Side-chain substitutions in a nanobody directed at a BTB domain-containing protein

A surface that places aromatic and aliphatic side chains on helices beside polar and acidic loops asks two things of a binder: it must cover the nonpolar groups, and it must replace the hydrogen bonds that the polar groups lose when water is displaced. Such a site, on a BTB domain-containing protein from jawed vertebrates (Gnathostomata), was the target of the nanobody described here. All structures and effects on binding came from computational prediction and are presumably reasonable estimates, but none was measured.

Target sequence: MQYSHHCEHLLERLNKQREAGFLCDCTIEIGEFQFKAHRNVLASFSEYFGAIYRSTSENNVFLDQSQVKADGFQKLLEFIYTGTLNLDRDI

Starting nanobody: QVQLQESGGGLVQAGGSLRLSCAASGFTISSYQMGWYRQAPGKEREFVAAITSTGRTLYADSVKGRFTISRDNAKNTVYLQMNSLKPEDTAVYYCAALPFSGFILDLYWGQGTQVTVSS

Co-folded model of the target and the binder:
Amino acid sequence: MQYSHHCEHLLERLNKQREAGFLCDCTIEIGEFQFKAHRNVLASFSEYFGAIYRSTSENNVFLDQSQVKADGFQKLLEFIYTGTLNLDRDI
Amino acid sequence: QVQLQESGGGLVQAGGSLRLSCAASGFTISSYQMGWYRQAPGKEREFVAAITSTGRTLYADSVKGRFTISRDNAKNTVYLQMNSLKPEDTAVYYCAALPFSGFILDLYWGQGTQVTVSS
Repeated sequence: MQYSHHCEHLLERLNKQREAGFLCDCTIEIGEFQFKAHRNVLASFSEYFGAIYRSTSENNVFLDQSQVKADGFQKLLEFIYTGTLNLDRDI
Repeated sequence: QVQLQESGGGLVQAGGSLRLSCAASGFTISSYQMGWYRQAPGKEREFVAAITSTGRTLYADSVKGRFTISRDNAKNTVYLQMNSLKPEDTAVYYCAALPFSGFILDLYWGQGTQVTVSS
């Protein structure tokens, strides 16, 4: 049975694409930092992104740096693409 | 508790204008990204406009040039100026705040205010 490996395999490849910027069709801007990603991955994970990308053709969207820190968002992106969250470093 | 209360909705003729207000309580909007969303019957809630704490704005393509989001931090209030209204703008309009909570981007929603644009 290969169902769990299918999901892990797909996410791993999508994450490698994200890290390389390959097929990335959106940019999240937080202060001076920029994060490339795939709109469909973000929208599938979060209704916040889903609502935005259904309504605007803009590739570059912003998050308020006073609410969302760049290192926190990087960890969120890693979680979105891998399902892995390392809480030991944060606690 | 965080609360968002919208007001200013109503019935307006096509081509008319309305100004929506969203009064926030339980937090200070000055360091928050705020936004407006809308939902027509039978449709998903859609993004309309957002404004950062520093005043950067983003608009849905369908409202760009007609709607203006603004904030008045002293009044803890966000506004949506809606000009050149069309029947397609008919919806319940919701104010939203983006509180960052750990690794989750959650929107907090207001109660909504009805906007109806007649032809």

Residues were numbered sequentially along each chain, without an antibody numbering scheme. In the starting model, the nanobody's CDR1 and CDR2 loops met the target loop around Asp64, Ser66 and Gln67, CDR3 lay against target Tyr48 and nearby nonpolar residues, and the framework touched the stretch from target Ala51 to Glu58. Each candidate was made from the running best, initially the starting nanobody, and compared with it.

Tyr32Asp, in CDR1, was predicted to be deleterious. The tyrosine had rested against target Gln67, and the aspartate kept that contact and added a hydrogen bond to it. The contacts therefore did not explain the loss, although the cost of partly desolvating a carboxylate may have outweighed the new bond.

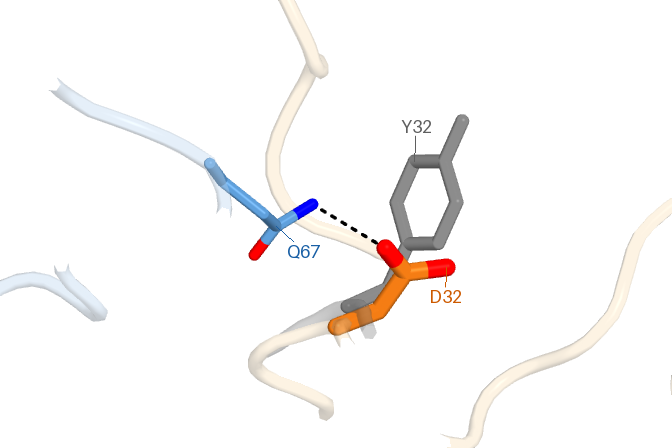
Tyr32Asp beside target Gln67, with the old side chain in gray, the new one in orange and the target residue in blue. The close-ups each come from a single predicted structure, whose polar contacts are dashed; some don't hold up in repeat predictions, and the text doesn't count them.

With Arg56Val/Leu107Phe, predicted affinity decreased. In CDR2, valine still touched target Phe62 but could not replace the arginine's salt bridge to target Glu29. In CDR3, phenylalanine lay against target Tyr48 as leucine had. The missing charge pair was a plausible cause, though the two substitutions were not separated.

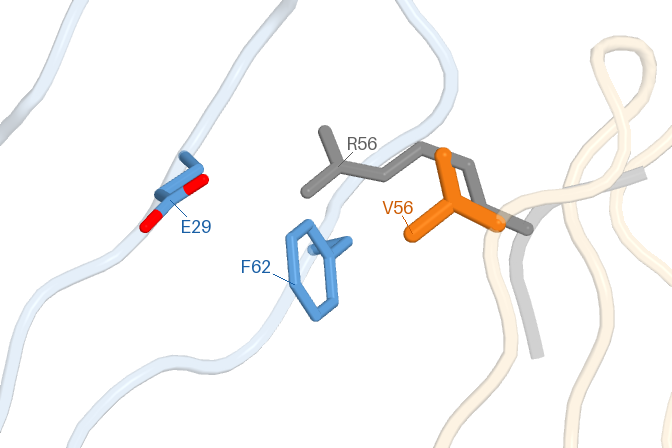
Arg56Val with target Glu29 and Phe62.

Phe103Thr, in CDR3, was predicted to be neutral. The ring had contacted target Leu85, whereas threonine found no steady partner, and the backbone of binder Gln33 lost its hydrogen bond to target Gln67. In this pose the ring apparently contributed little.

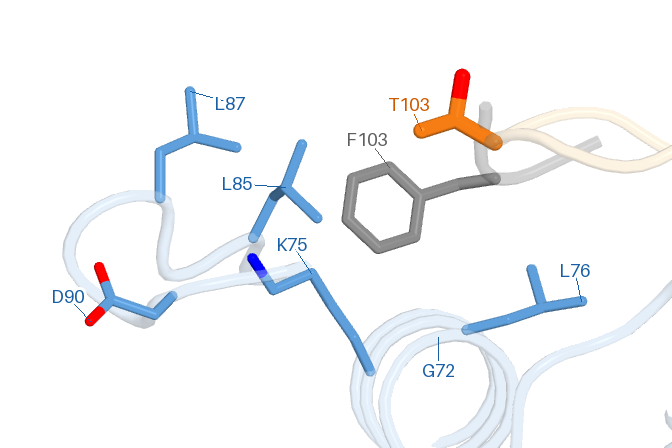
Phe103Thr with nearby target residues, including Leu76 and Leu85.

The Gln33Tyr/Ser53Asp candidate was expected to be a far weaker binder. Binder Gln33 had made hydrogen bonds with target Tyr48, Gln67 and the backbone of Asp64, and binder Ser53 with target Asp64 and Ser66. The candidate could not be placed reliably, so its contacts were unknown. A bulky ring could have crowded this network, and a carboxylate could have repelled target Asp64.

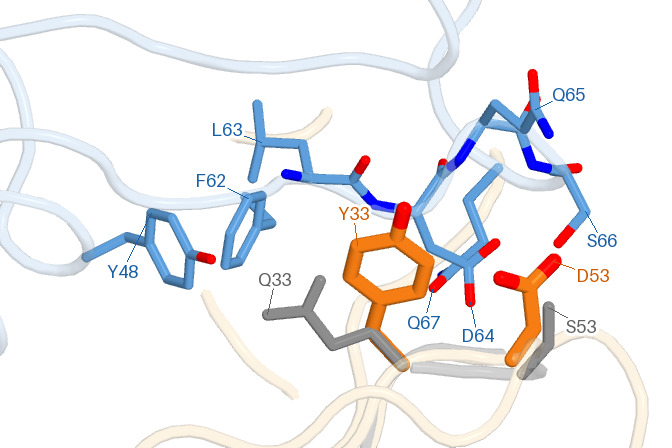
Gln33Tyr/Ser53Asp laid onto the earlier design's pose, with target Tyr48 and Phe62 through Gln67.

Tyr32Thr/Phe103His left predicted binding about the same. Threonine preserved the contact with target Gln67, while histidine gave up target Leu85 and made no lasting contact. Position 32 thus seemed not to need a ring, which suggested that the earlier aspartate had been penalized for its charge more than its size.

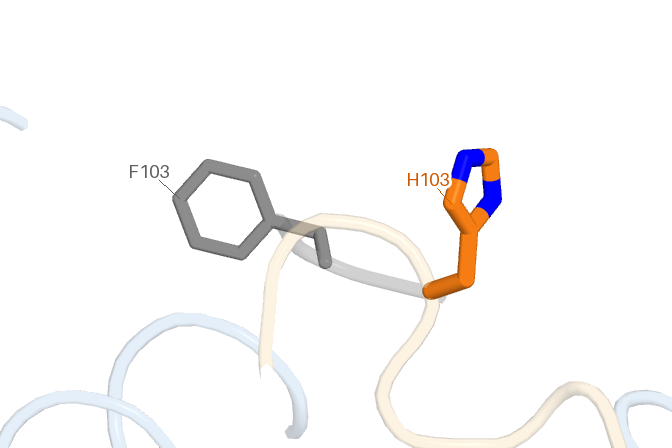
Phe103His, with the old binder laid onto the new pose and no target residue near enough to draw.

Ser31Gln/Phe103His was also predicted to be neutral. Binder residue 31 bonded to target Ser66 through its backbone, which glutamine could do as well as serine. Histidine only grazed target Leu76, and binder Ser53 lost its hydrogen bond to target Ser66 without evident net cost.

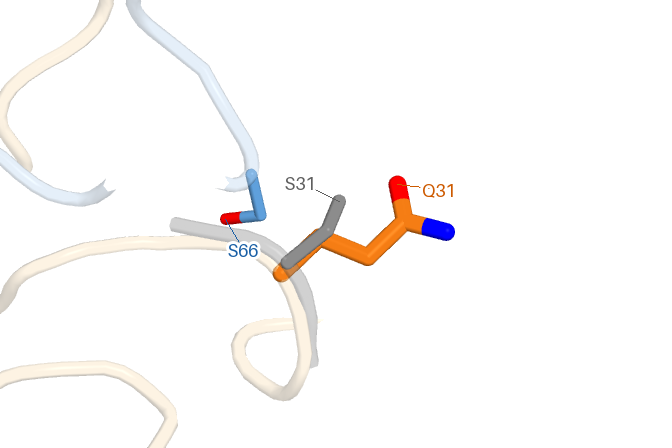
Ser31Gln beside target Ser66.

After Leu98Gln, in CDR3, the modelled interaction was essentially unchanged. Leucine had lain against target Tyr48 and bonded through its backbone to target Gln67, whereas glutamine only brushed these and their neighbours. Binder Gln33 also lost its bonds to target Asp64 and Gln67. Why these losses were tolerated was not clear from the contacts.

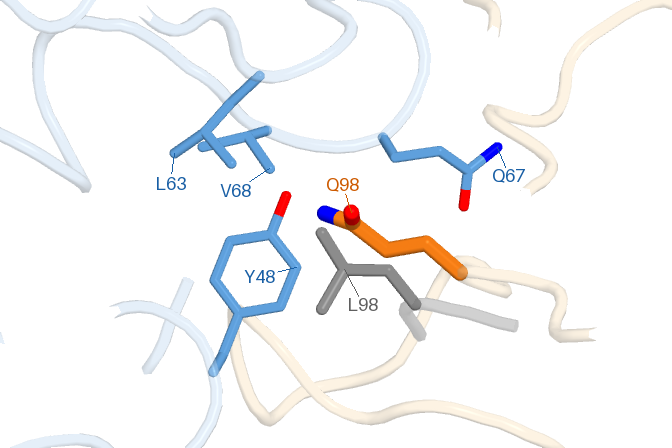
Leu98Gln among target Tyr48, Leu63, Gln67 and Val68.

Predicted binding was weaker with Ser31Ile/Ser53Asn. Isoleucine lost the backbone hydrogen bond to target Ser66. Asparagine kept a bond to target Ser66 and a backbone bond to target Asp64, but its side chain no longer bonded to that aspartate. The bonds of binder Gln33 were rearranged too, so either larger side chain may have disturbed a closely fitted polar patch.

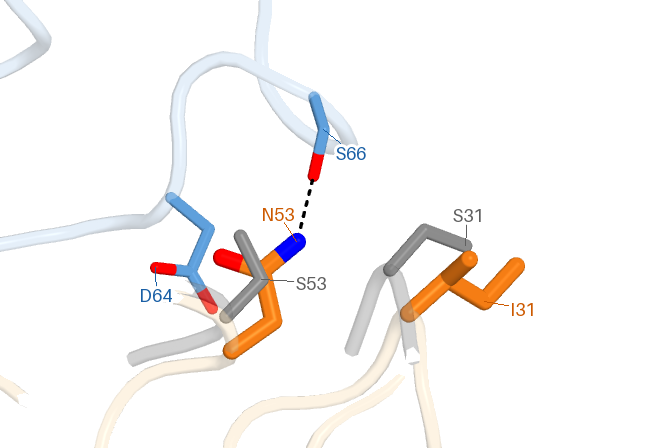
Ser31Ile/Ser53Asn with target Asp64 and Ser66.

Gln33Glu/Asp106Tyr was predicted to be strongly deleterious. No reliable bound arrangement emerged. Binder Asp106 had made no steady target contact, so suspicion fell on position 33, where glutamate would remove the amide's hydrogen-bond donor and bring negative charge near target Asp64. An effect of the tyrosine on CDR3 shape could not be excluded.

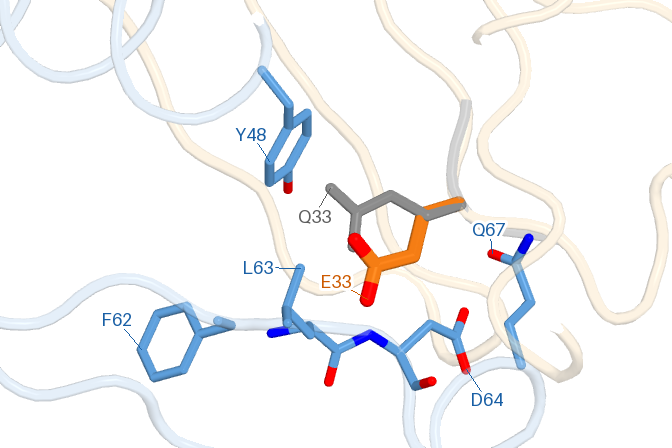
Gln33Glu laid onto the earlier design's pose, with target residues including Tyr48, Asp64 and Gln67.

Arg56Phe made the modelled interaction weaker. Phenylalanine kept neither the salt bridge to target Glu29 nor the contact with target Phe62, and binder Gln33 lost its bonds to target Asp64 and Gln67. Together with the valine candidate, this single substitution suggested that a nonpolar group could not stand in for the arginine's charge and reach.

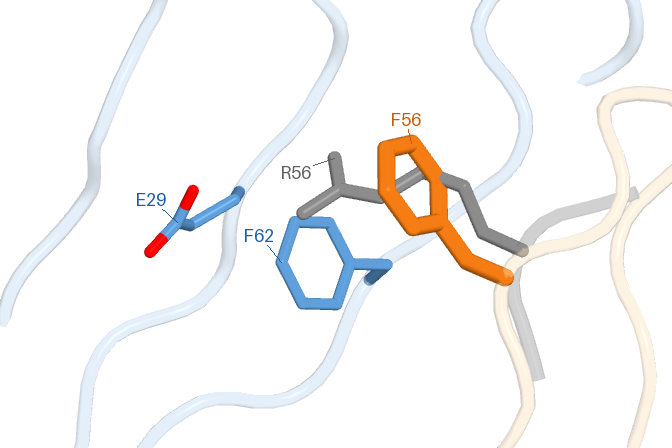
Arg56Phe with target Glu29 and Phe62.

Predicted affinity held steady with Phe103Leu. Leucine retained the nonpolar contact with target Leu85, while a few contacts shifted elsewhere. The starting nanobody remained the running best.

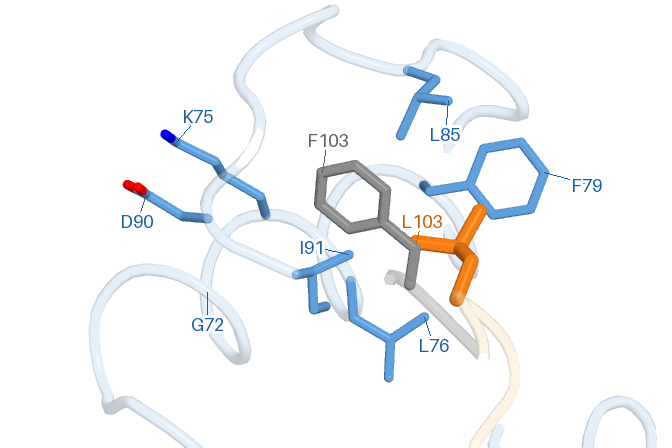
Phe103Leu with target residues including Leu76, Phe79 and Leu85.

The Leu98Thr/Leu105Phe candidate was expected to be a stronger binder and became the running best. Threonine kept the contact with target Tyr48 and the backbone bond to target Gln67. Phenylalanine only skimmed target Ser46 and Tyr48, where leucine had nestled against Tyr48, Phe49 and Leu76. Binder Phe100, however, gained contacts with target Tyr48 and Leu63. The benefit may have come from CDR3 settling differently, and it could not be assigned to either substitution alone.

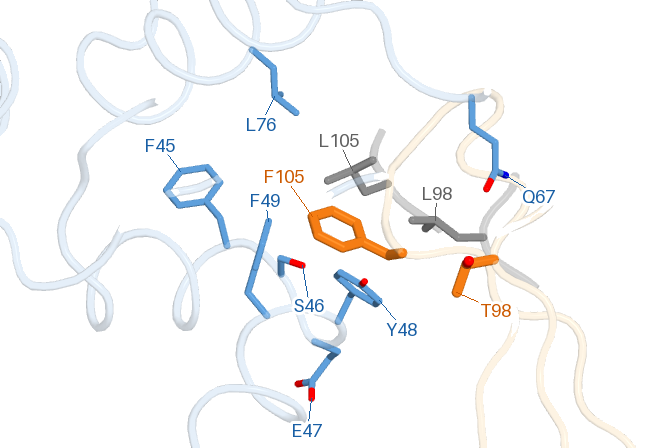
Leu98Thr/Leu105Phe with target residues including Ser46, Tyr48, Phe49, Gln67 and Leu76.

With Ile29Phe/Thr54Asp, predicted affinity increased, and both substitutions were carried forward. Binder residue 29, in CDR1, had no steady target contact before or after, and the new aspartate in CDR2 only just reached target Gln65. Binder Tyr32 regained its contact with target Gln67, lost in the preceding step, and binder Thr52 met target Asp64. An indirect effect on loop positioning was therefore plausible.

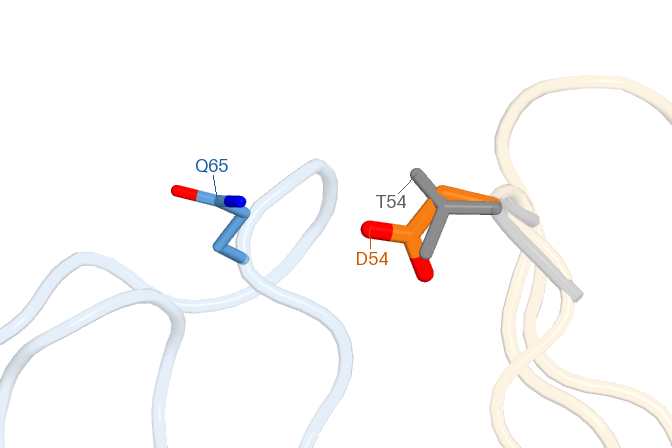
Thr54Asp beside target Gln65.

Leu107Pro was predicted to be beneficial and joined the running best. Leucine had touched target Tyr48, while proline made no steady contact, so the contacts did not account for the gain. Proline restricts the backbone and may have helped hold CDR3 in a suitable shape.

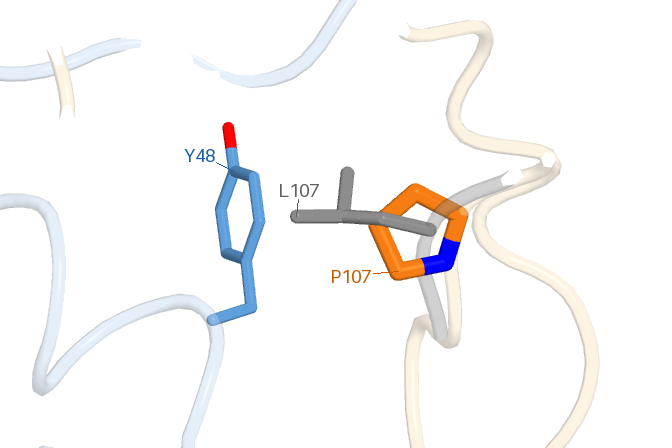
Leu107Pro with target Tyr48.

Ser31Ile/Phe100Pro made predicted binding far weaker. Binder residue 31 touched the target only lightly in either form. Binder Phe100 had fitted among target Tyr48, Leu63, Gln67 and Val68, of which proline kept only Gln67. Binder Phe103 moved onto target Tyr48 and Leu63, and binder Tyr32 and Gln33 lost contacts. Loss of the ring and a reshaped CDR3 were the likely causes, although isoleucine 31 had also appeared in an earlier weakened candidate.

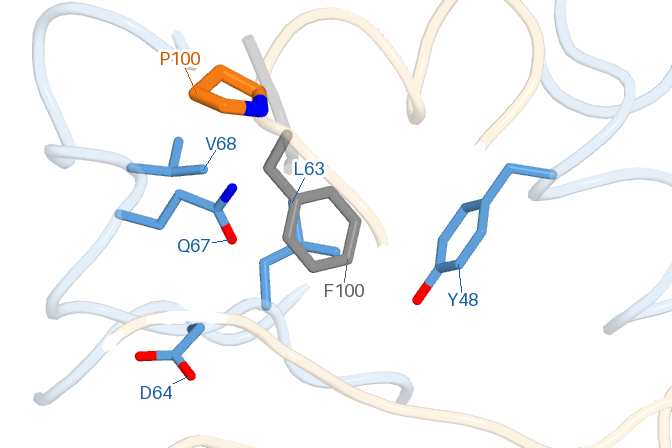
Phe100Pro with target residues including Tyr48, Leu63, Gln67 and Val68.

Phe103Thr, made in this new background, was again predicted to be neutral. The ring now lay against target Phe45, Leu76, Phe79 and Leu85, and threonine kept all but Leu85. A small side chain apparently sufficed at this nonpolar patch, but the substitution was not retained.

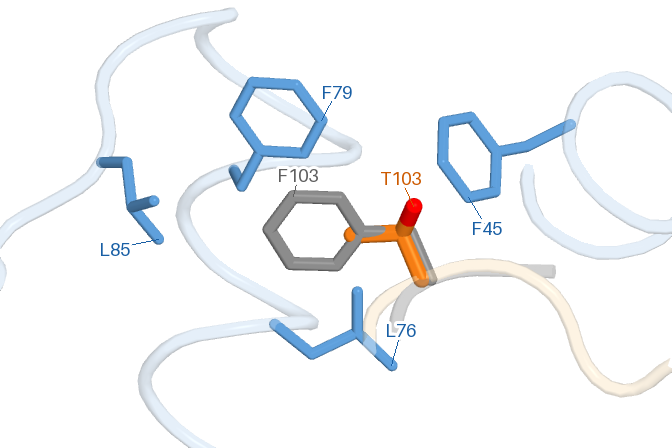
Phe103Thr with target Phe45, Leu76, Phe79 and Leu85.

Phe100Met left the modelled interaction about as strong as before and was not adopted. Methionine reproduced the ring's contacts with target Tyr48, Leu63, Gln67 and Val68. Set beside the proline candidate, this suggested that the position needed nonpolar bulk and reach, with aromaticity optional.

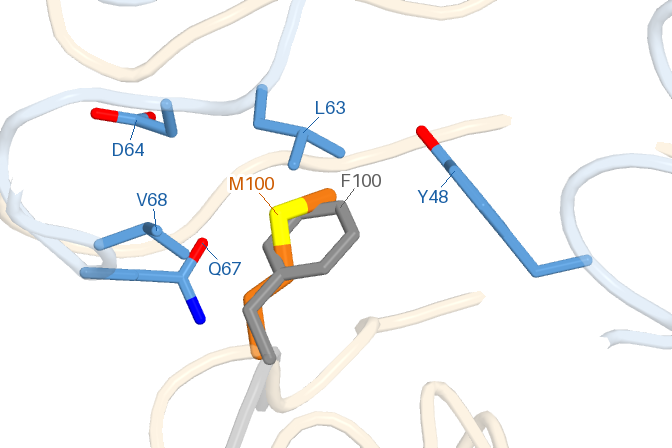
Phe100Met with target residues including Tyr48, Leu63, Gln67 and Val68.

The reversion Asp54Thr caused no appreciable change in predicted affinity, so aspartate stayed. The glancing contact with target Gln65 disappeared, as did that between binder Thr52 and target Asp64. Because the aspartate was dispensable here, Ile29Phe was the likelier source of their earlier joint gain.

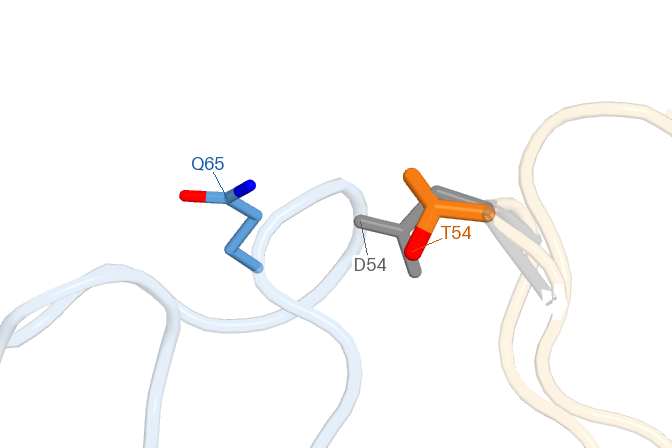
Asp54Thr beside target Gln65.

The best design overall carried Ile29Phe/Thr54Asp/Leu98Thr/Leu105Phe/Leu107Pro and was expected to be a far stronger binder than the starting nanobody. Its interface was modelled with confidence, and binder Phe105 now sat against target Tyr48, Phe49 and Leu76.

Final nanobody: QVQLQESGGGLVQAGGSLRLSCAASGFTFSSYQMGWYRQAPGKEREFVAAITSDGRTLYADSVKGRFTISRDNAKNTVYLQMNSLKPEDTAVYYCAATPFSGFIFDPYWGQGTQVTVSS

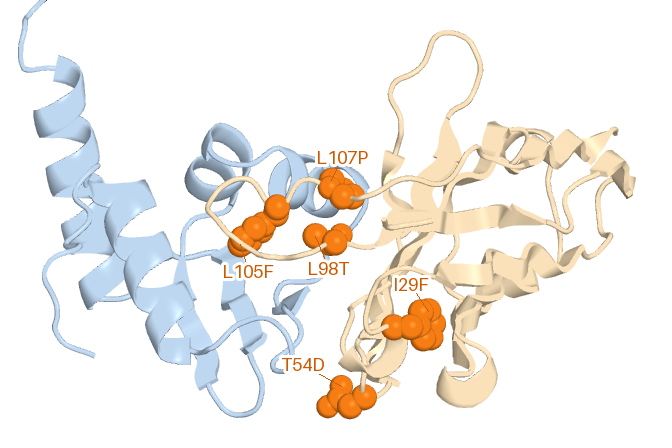
The whole final complex, with the target in pale blue, the binder in pale orange and side chains that differ from the start as orange spheres.

On the polar side of this site, the predictions favored keeping binder Gln33 and Ser53 as hydrogen-bond partners for the target loop from Asp64 to Gln67, and binder Arg56 as the counter-charge to target Glu29. On the nonpolar side, they favored phenylalanine or methionine at binder position 100, against target Tyr48 and Leu63, in a CDR3 carrying Thr98, Phe105 and Pro107, with probable indirect help from Phe29. Binder Phe47, Leu58, Asp61 and Lys64 also engaged the target but were never varied, while positions 54 and 103 tolerated the alternatives tried. The predictions disfavored aspartate at binder position 32 and nonpolar residues at 56. On the less certain evidence of paired substitutions, they also disfavored tyrosine or glutamate at 33, aspartate or asparagine at 53, isoleucine at 31 and proline at 100.